Substitutions in a minibinder against a universal stress protein from Dyella

The target was a universal stress protein from Dyella, with the sequence: MANRLLVLYDGSADTRRAVEEALELAAEVHASLFVLAIRLEEEAVSAVEVGERLTQDLVGFAHQGTPLGVDVDASYLDAPTPDLLQQILLAHGIDRIIMGRPEGGASRTNTLLLKALHDDCSIPITVVG

The starting minibinder had the sequence: SEEEKKEIYREIFLQFMTLNQELLEAKEEGDEEKIKEISSLLPIYRKILSQGGEPYPVFVRYTNNKWKEV

Here is the predicted structure of the unmutated complex.
Amino acid sequence: MANRLLVLYDGSADTRRAVEEALELAAEVHASLFVLAIRLEEEAVSAVEVGERLTQDLVGFAHQGTPLGVDVDASYLDAPTPDLLQQILLAHGIDRIIMGRPEGGASRTNTLLLKALHDDCSIPITVVG
Amino acid sequence: SEEEKKEIYREIFLQFMTLNQELLEAKEEGDEEKIKEISSLLPIYRKILSQGGEPYPVFVRYTNNKWKEV
């Protein structure tokens, strides 16, 4: 059984941990991992600079996946809307979403993900961390 | 044309991913000449990728030590 797992990455320690745990899970269940890097619309830092840093981080995650035997798919989205995120989730056949444990529910990335999923979206979520 | 611009952006993005991979490898090997060479190229790619103000979505896969568009 081949699974495609997805995890969002925004550069924070919480999402970095979620990606690292998602890599371990993907190795355990023999799945590929889709790491979707996003820049949140309201960040004060230059969009170009953020996008470059996040993209460099994706390379590091893929490198970590190699000894685990995990293929890593990646993309970068600049300030995506919930609708765009949903379109990507459906288009890429995501079987399960990995989400970092939110401290107090304050995560802007988790909020965006939950808005994209709506009550009608049945992709299961696994919380890690 | 818009289609040609999208194709160029996708190629540059793929090259940027490849350069970052080569930099990571050069650092692991301690190859100072390669680190210097690649580090001088990355700002150029950053500038090219910033020209439109918004990156196009590019979907890539890392397998067999290479990035490929998917």

All structures and binding outcomes described here were predicted from models of the complex, and none was measured.

The first design carried R61K and was predicted to destabilize the complex severely. In the parent, the best design so far, Arg61 on the binder's first strand formed a salt bridge with the target's Asp73, despite lying near the target's Arg4. The lysine variant could not be docked reliably. Charge alone was evidently insufficient, perhaps because arginine's longer reach and flat guanidinium group fit the aspartate better.

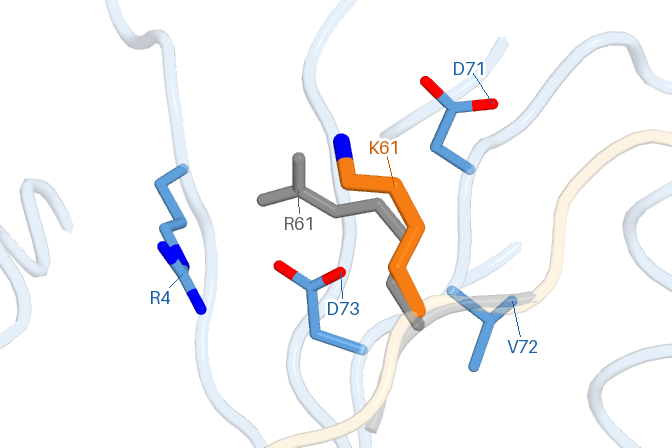
R61K near target Arg4 and Asp73, with the old side chain gray, the new one orange and target residues blue. Only one of the repeated predictions is pictured each time, with dashes for its possible hydrogen bonds; the description keeps to bonds found in a majority of the models.

With E28D and R46K, predicted affinity fell. Glu28 on the binder's first helix had hydrogen-bonded to the target's His63, while Arg46 on the second helix had lain against target Val48 and formed a salt bridge with Glu52. Both substitutions kept the charge but shortened the side chain. The variant's placement was uncertain, and neither could be singled out.

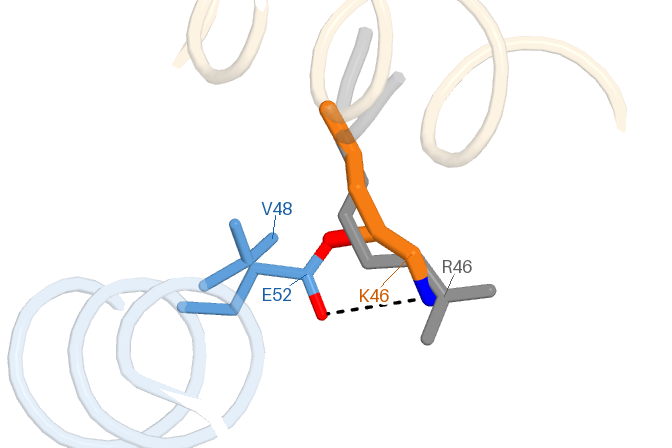
R46K beside target Val48 and Glu52.

A design combining E28D, V58A and Y62E scored below the parent. The binder's Val58 had hydrogen-bonded through the backbone to target Ser75, and Tyr62 had paired with target Val72 while resting against Ala62. No dependable model emerged. Alanine and glutamate can keep backbone bonds, so the lost ring or the shorter reach toward target His63 were plausible causes.

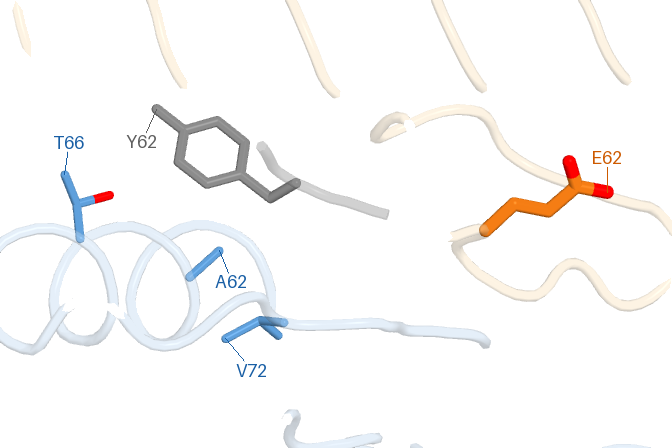
Y62E, laid onto the parent's pose, near target Ala62, Thr66 and Val72.

Together, F13E, E54P and F59Q were predicted to diminish binding sharply. The binder's Phe13 had lain on target Thr55, Glu54 had grazed Asp78, and Phe59, in a loop, had nestled among target Phe34, Ser75, Ile88 and His92. The variant found no clear binding mode, possibly because polar groups replaced both rings.

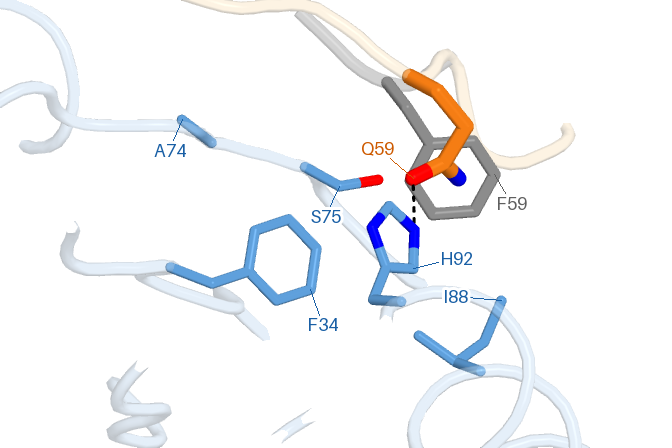
F59Q among target Phe34, Ser75, Ile88 and His92.

Predicted affinity declined with F16P, E28N and R46Y. Phe16 on the binder's first helix had covered target Glu52 and Thr55, and proline there could distort the helix. The other substitutions removed the charges facing target His63 and Glu52. Without a trustworthy structure, these effects were inseparable.

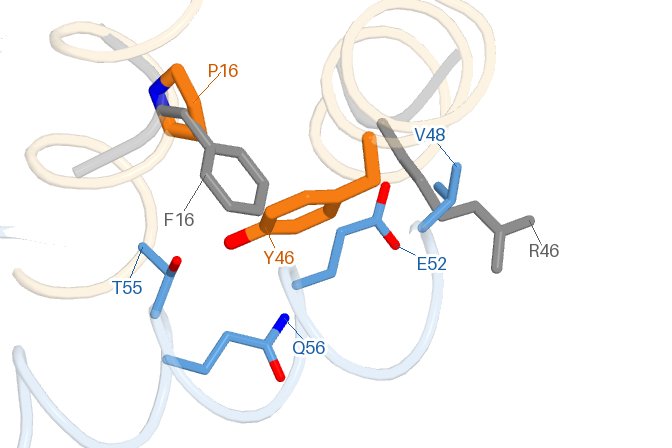
R46Y and F16P, laid onto the parent's pose, near target Val48, Glu52 and Thr55.

N20Q was predicted to stabilize the complex, and this design became the parent. Asn20 on the binder's first helix had hydrogen-bonded to target Gln56 and touched Val59. Glutamine instead bonded to target Thr55 and the backbone of Gln56, while lying against that residue. The extra methylene probably brought the amide to better partners on the target helix.

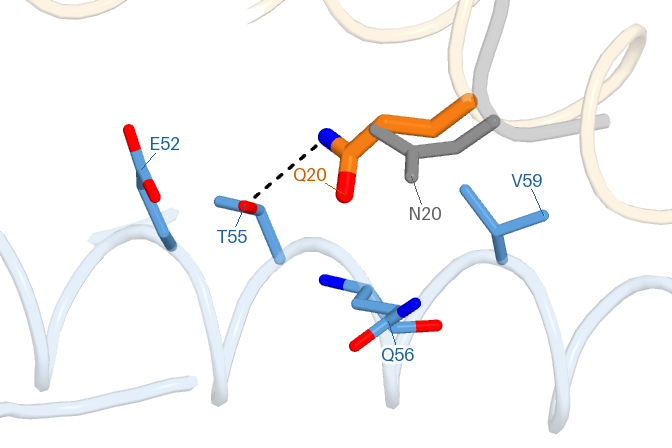
N20Q beside target Thr55, Gln56 and Val59.

The design with Q21Y, P57I and Y62F scored above its parent and replaced it. Whereas the binder's Gln21 had only brushed target Val59, Tyr21 covered Val59 and His63. Ile57 kept proline's contact with target Leu77 and also reached Leu84, while Phe62 retained the tyrosine's contacts. Broader nonpolar contact was a likely explanation, although no substitution was tested alone.

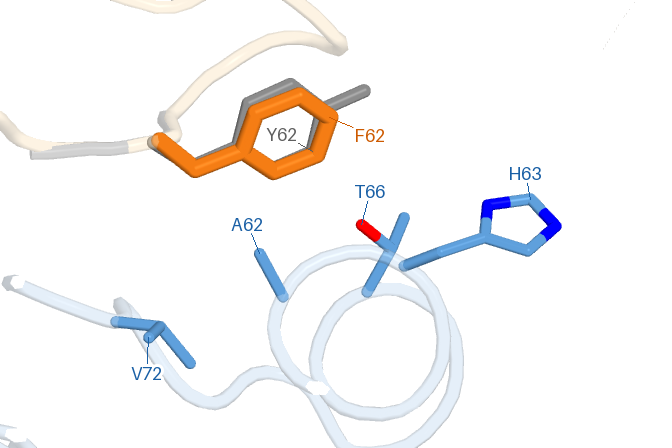
Y62F near target Ala62, Thr66 and Val72.

Q20G with Y21M lowered predicted affinity steeply, and the complex could not be modeled with confidence. Glycine removed the amide that had bonded to target Thr55 and Gln56, and it tends to weaken helices. Methionine replaced the ring over target Val59 and His63 with a flexible chain.

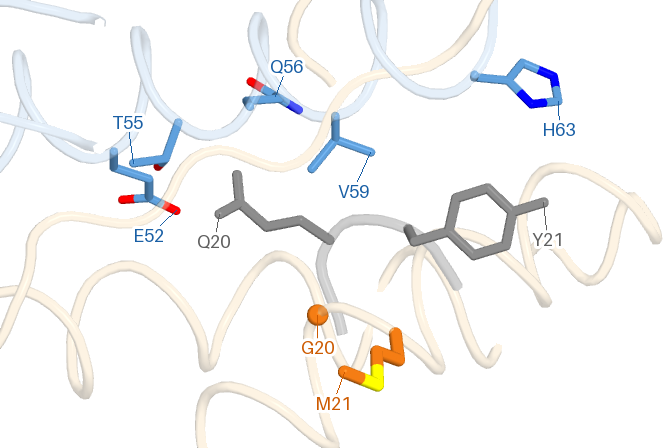
Y21M and Q20G, laid onto the parent's pose, near target Thr55, Gln56, Val59 and His63.

E28K alone was predicted to destabilize the complex strongly. Lysine still hydrogen-bonded to target His63 but no longer lay against it as glutamate had. Elsewhere, the binder's Phe13 and Phe16 lost contact with target Thr55 and Glu52, and new contacts, including a bond from binder Glu25 to His63, did not compensate. Glutamate's length and charge may both help to seat this helix.

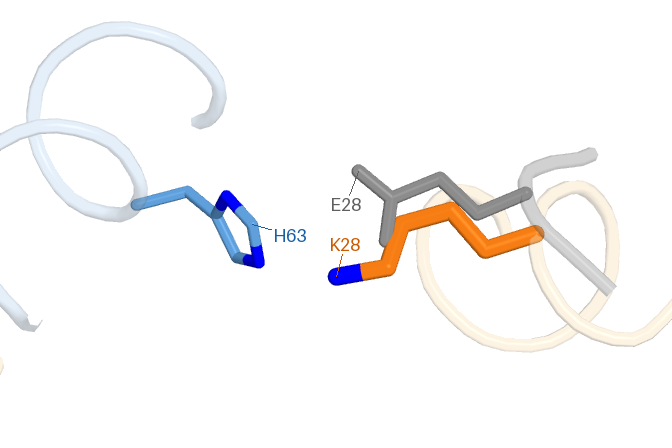
E28K beside target His63.

A design bearing R46I, F59I and R61Y scored far below the parent and had no well-defined pose. It removed the binder's salt bridges to target Glu52 and Asp73, along with the ring beside target Phe34 and Ile88. Since R61K alone had been so costly, losing Arg61 may have been sufficient.

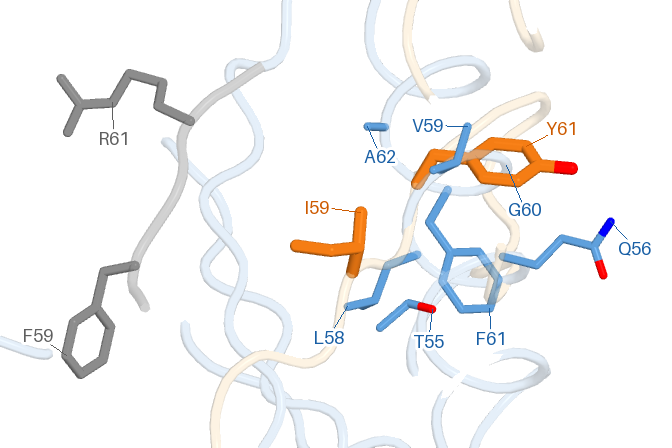
F59I and R61Y, laid onto the parent's pose, with target residues Thr55, Gln56 and Leu58 through Ala62.

The combination of E54K, V60F and V70I was predicted to boost binding and was carried forward. Binder position 54 had no stable contact before or after. Phe60 preserved the backbone pairing with target Ala74 but lost valine's packing against it, while Ile70, at the binder's C-terminus, newly reached target Asp73. That contact may have contributed, but its share was unknown.

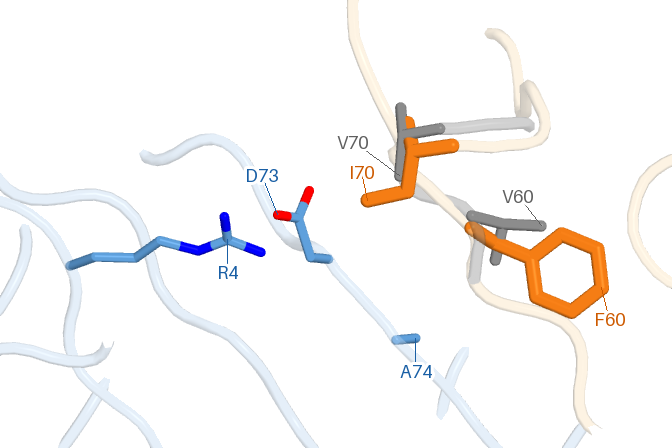
V60F and V70I near target Arg4, Asp73 and Ala74.

Predicted affinity dropped heavily with Q20M. Methionine lay against target Thr55, Gln56 and Val59 but made none of glutamine's hydrogen bonds. The binder's Ile57 and Trp67 also lost contact with target Leu84 and Ala74, although Met17 and Thr63 gained contacts. Filling the space was apparently no substitute for a polar group of the right length.

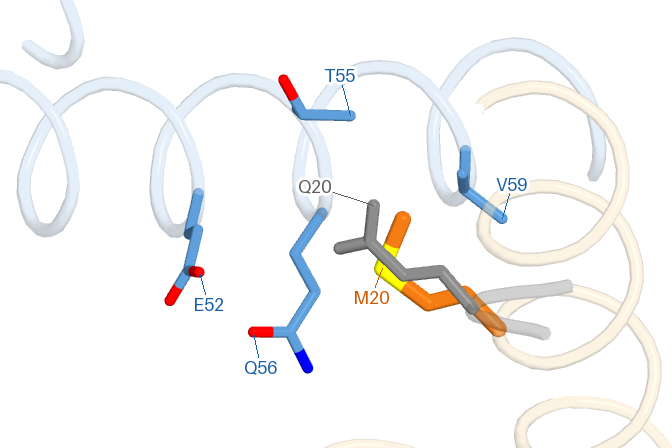
Q20M beside target Thr55, Gln56 and Val59.

Q20M, F59E and F60W were together predicted to diminish binding greatly, and no convincing complex was obtained. Besides removing the amide of binder Gln20, the design put a charge where Phe59 had met target Phe34 and Ile88, and enlarged the residue paired with target Ala74. Because Q20M was damaging by itself, little could be inferred about the others.

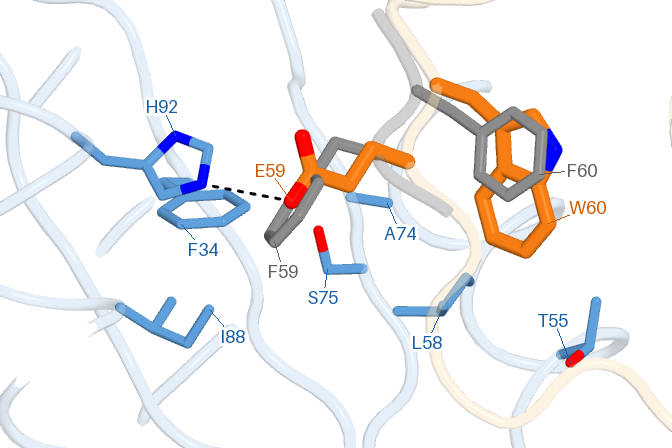
F59E and F60W near target Phe34, Ala74, Ile88 and His92.

With K27R and E69L, predicted affinity rose, giving a new parent. Neither Lys27 on the binder's first helix nor Glu69 on its second strand had engaged the target consistently. Arg27 just grazed target Gln56, and Leu69 made no lasting contact, so the interface did not explain the gain.

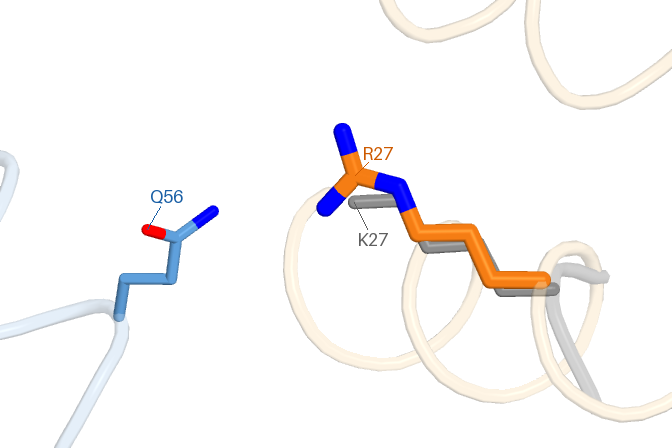
K27R near target Gln56.

The design with F16H, L24R and F59M scored much lower than the parent. The binder's His16 remained as peripheral as Phe16 had become. Arg24 kept leucine's contact with target His63 but lost Val59, and binder Glu28 disengaged from His63. Met59 still met target Phe34 and His92 but no longer Ser75 or Ile88. Poorer packing at both sites probably contributed.

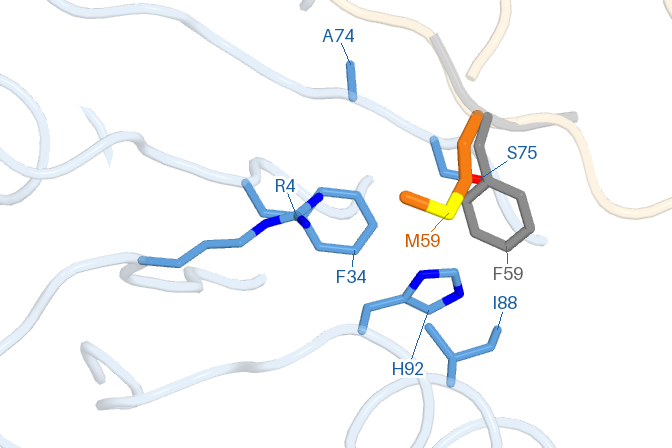
F59M among target Phe34, Ser75, Ile88 and His92.

F59Y and T63Y were predicted to destabilize the complex markedly. The binder's Tyr59 touched the same target residues as phenylalanine, and Tyr63, like threonine, only skimmed target Asp71. The contacts offered no explanation, although a hydroxyl may be unwelcome in the partly nonpolar pocket around position 59.

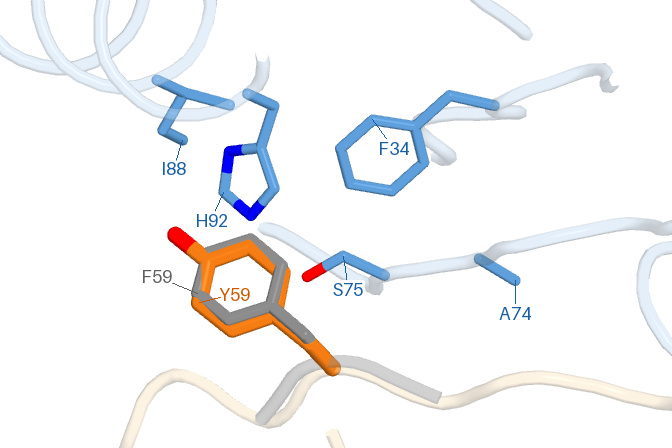
F59Y among target Phe34, Ser75, Ile88 and His92.

R46I with F60V left predicted affinity essentially unchanged, and the parent was retained. The binder's Ile46 lay against target Val48 and Glu52 without the salt bridge, while Val60 regained packing on target Ala74. Binder Phe16 took over from Phe13 at target Thr55. Unless the substitutions offset each other, the salt bridge was dispensable.

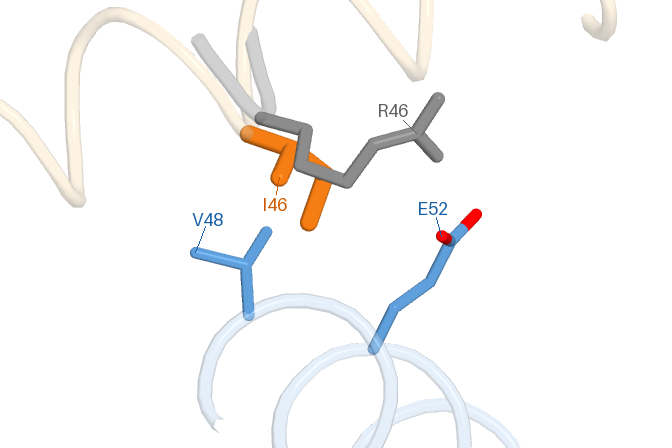
R46I beside target Val48 and Glu52.

The pair E25I and R46L was predicted to boost binding and was kept. Ile25 on the binder's first helix lightly touched target His63, which glutamate had not steadily contacted. Leu46 gave up the salt bridge but stayed against target Val48 and Glu52. Leucine suits both a helix and a neighboring valine, although the gain could not be assigned to it alone.

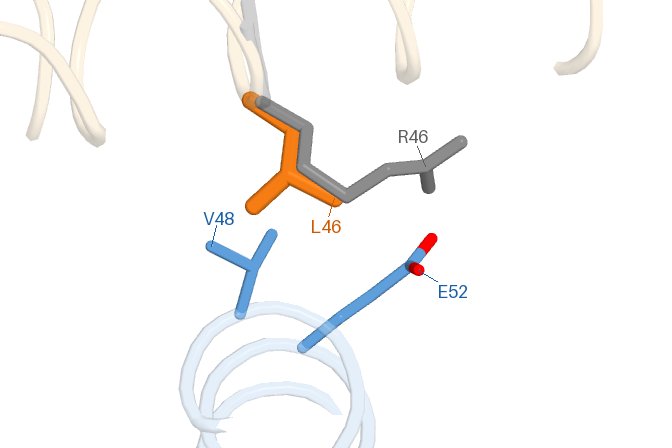
R46L beside target Val48 and Glu52.

This design was the best overall and scored far above the start, with a confidently modeled interface. It carried N20Q, Q21Y, E25I, K27R, R46L, E54K, P57I, V60F, Y62F, E69L and V70I, giving the sequence: SEEEKKEIYREIFLQFMTLQYELLIAREEGDEEKIKEISSLLPIYLKILSQGGKPYIVFFRFTNNKWKLI

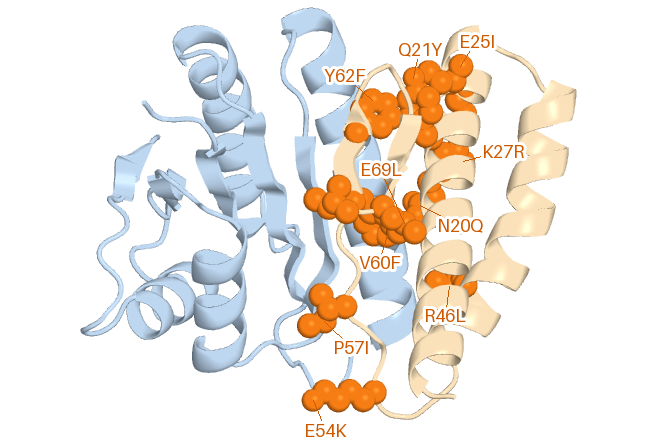
The final complex, with the target pale blue, the binder pale orange and side chains that differ from the start as orange spheres.

Along the target helix, the predictions favored glutamine at binder position 20, bonding to target Thr55 and Gln56, and glutamate at position 28, facing His63. Nonpolar contact surrounded these polar anchors, with binder Phe13 and Met17 on target Thr55, and Tyr21 and Leu24 on Val59. At binder position 46, an aliphatic side chain could replace the salt bridge to target Glu52.

Along the target strand, the predictions favored backbone bonds from binder positions 58, 60 and 62 to target Ser75, Ala74 and Val72, with arginine at position 61 meeting Asp73. The best design also placed isoleucine at position 57 against target Leu77 and Leu84, aromatic rings at 62 and 67 against target Ala62, and phenylalanine at 59 among target Phe34, Ile88 and His92. Every design that replaced Phe59 scored far lower, although always with other substitutions present. The clearest changes to avoid, each predicted to be very costly alone, were lysine at binder position 28 or 61 and methionine at position 20.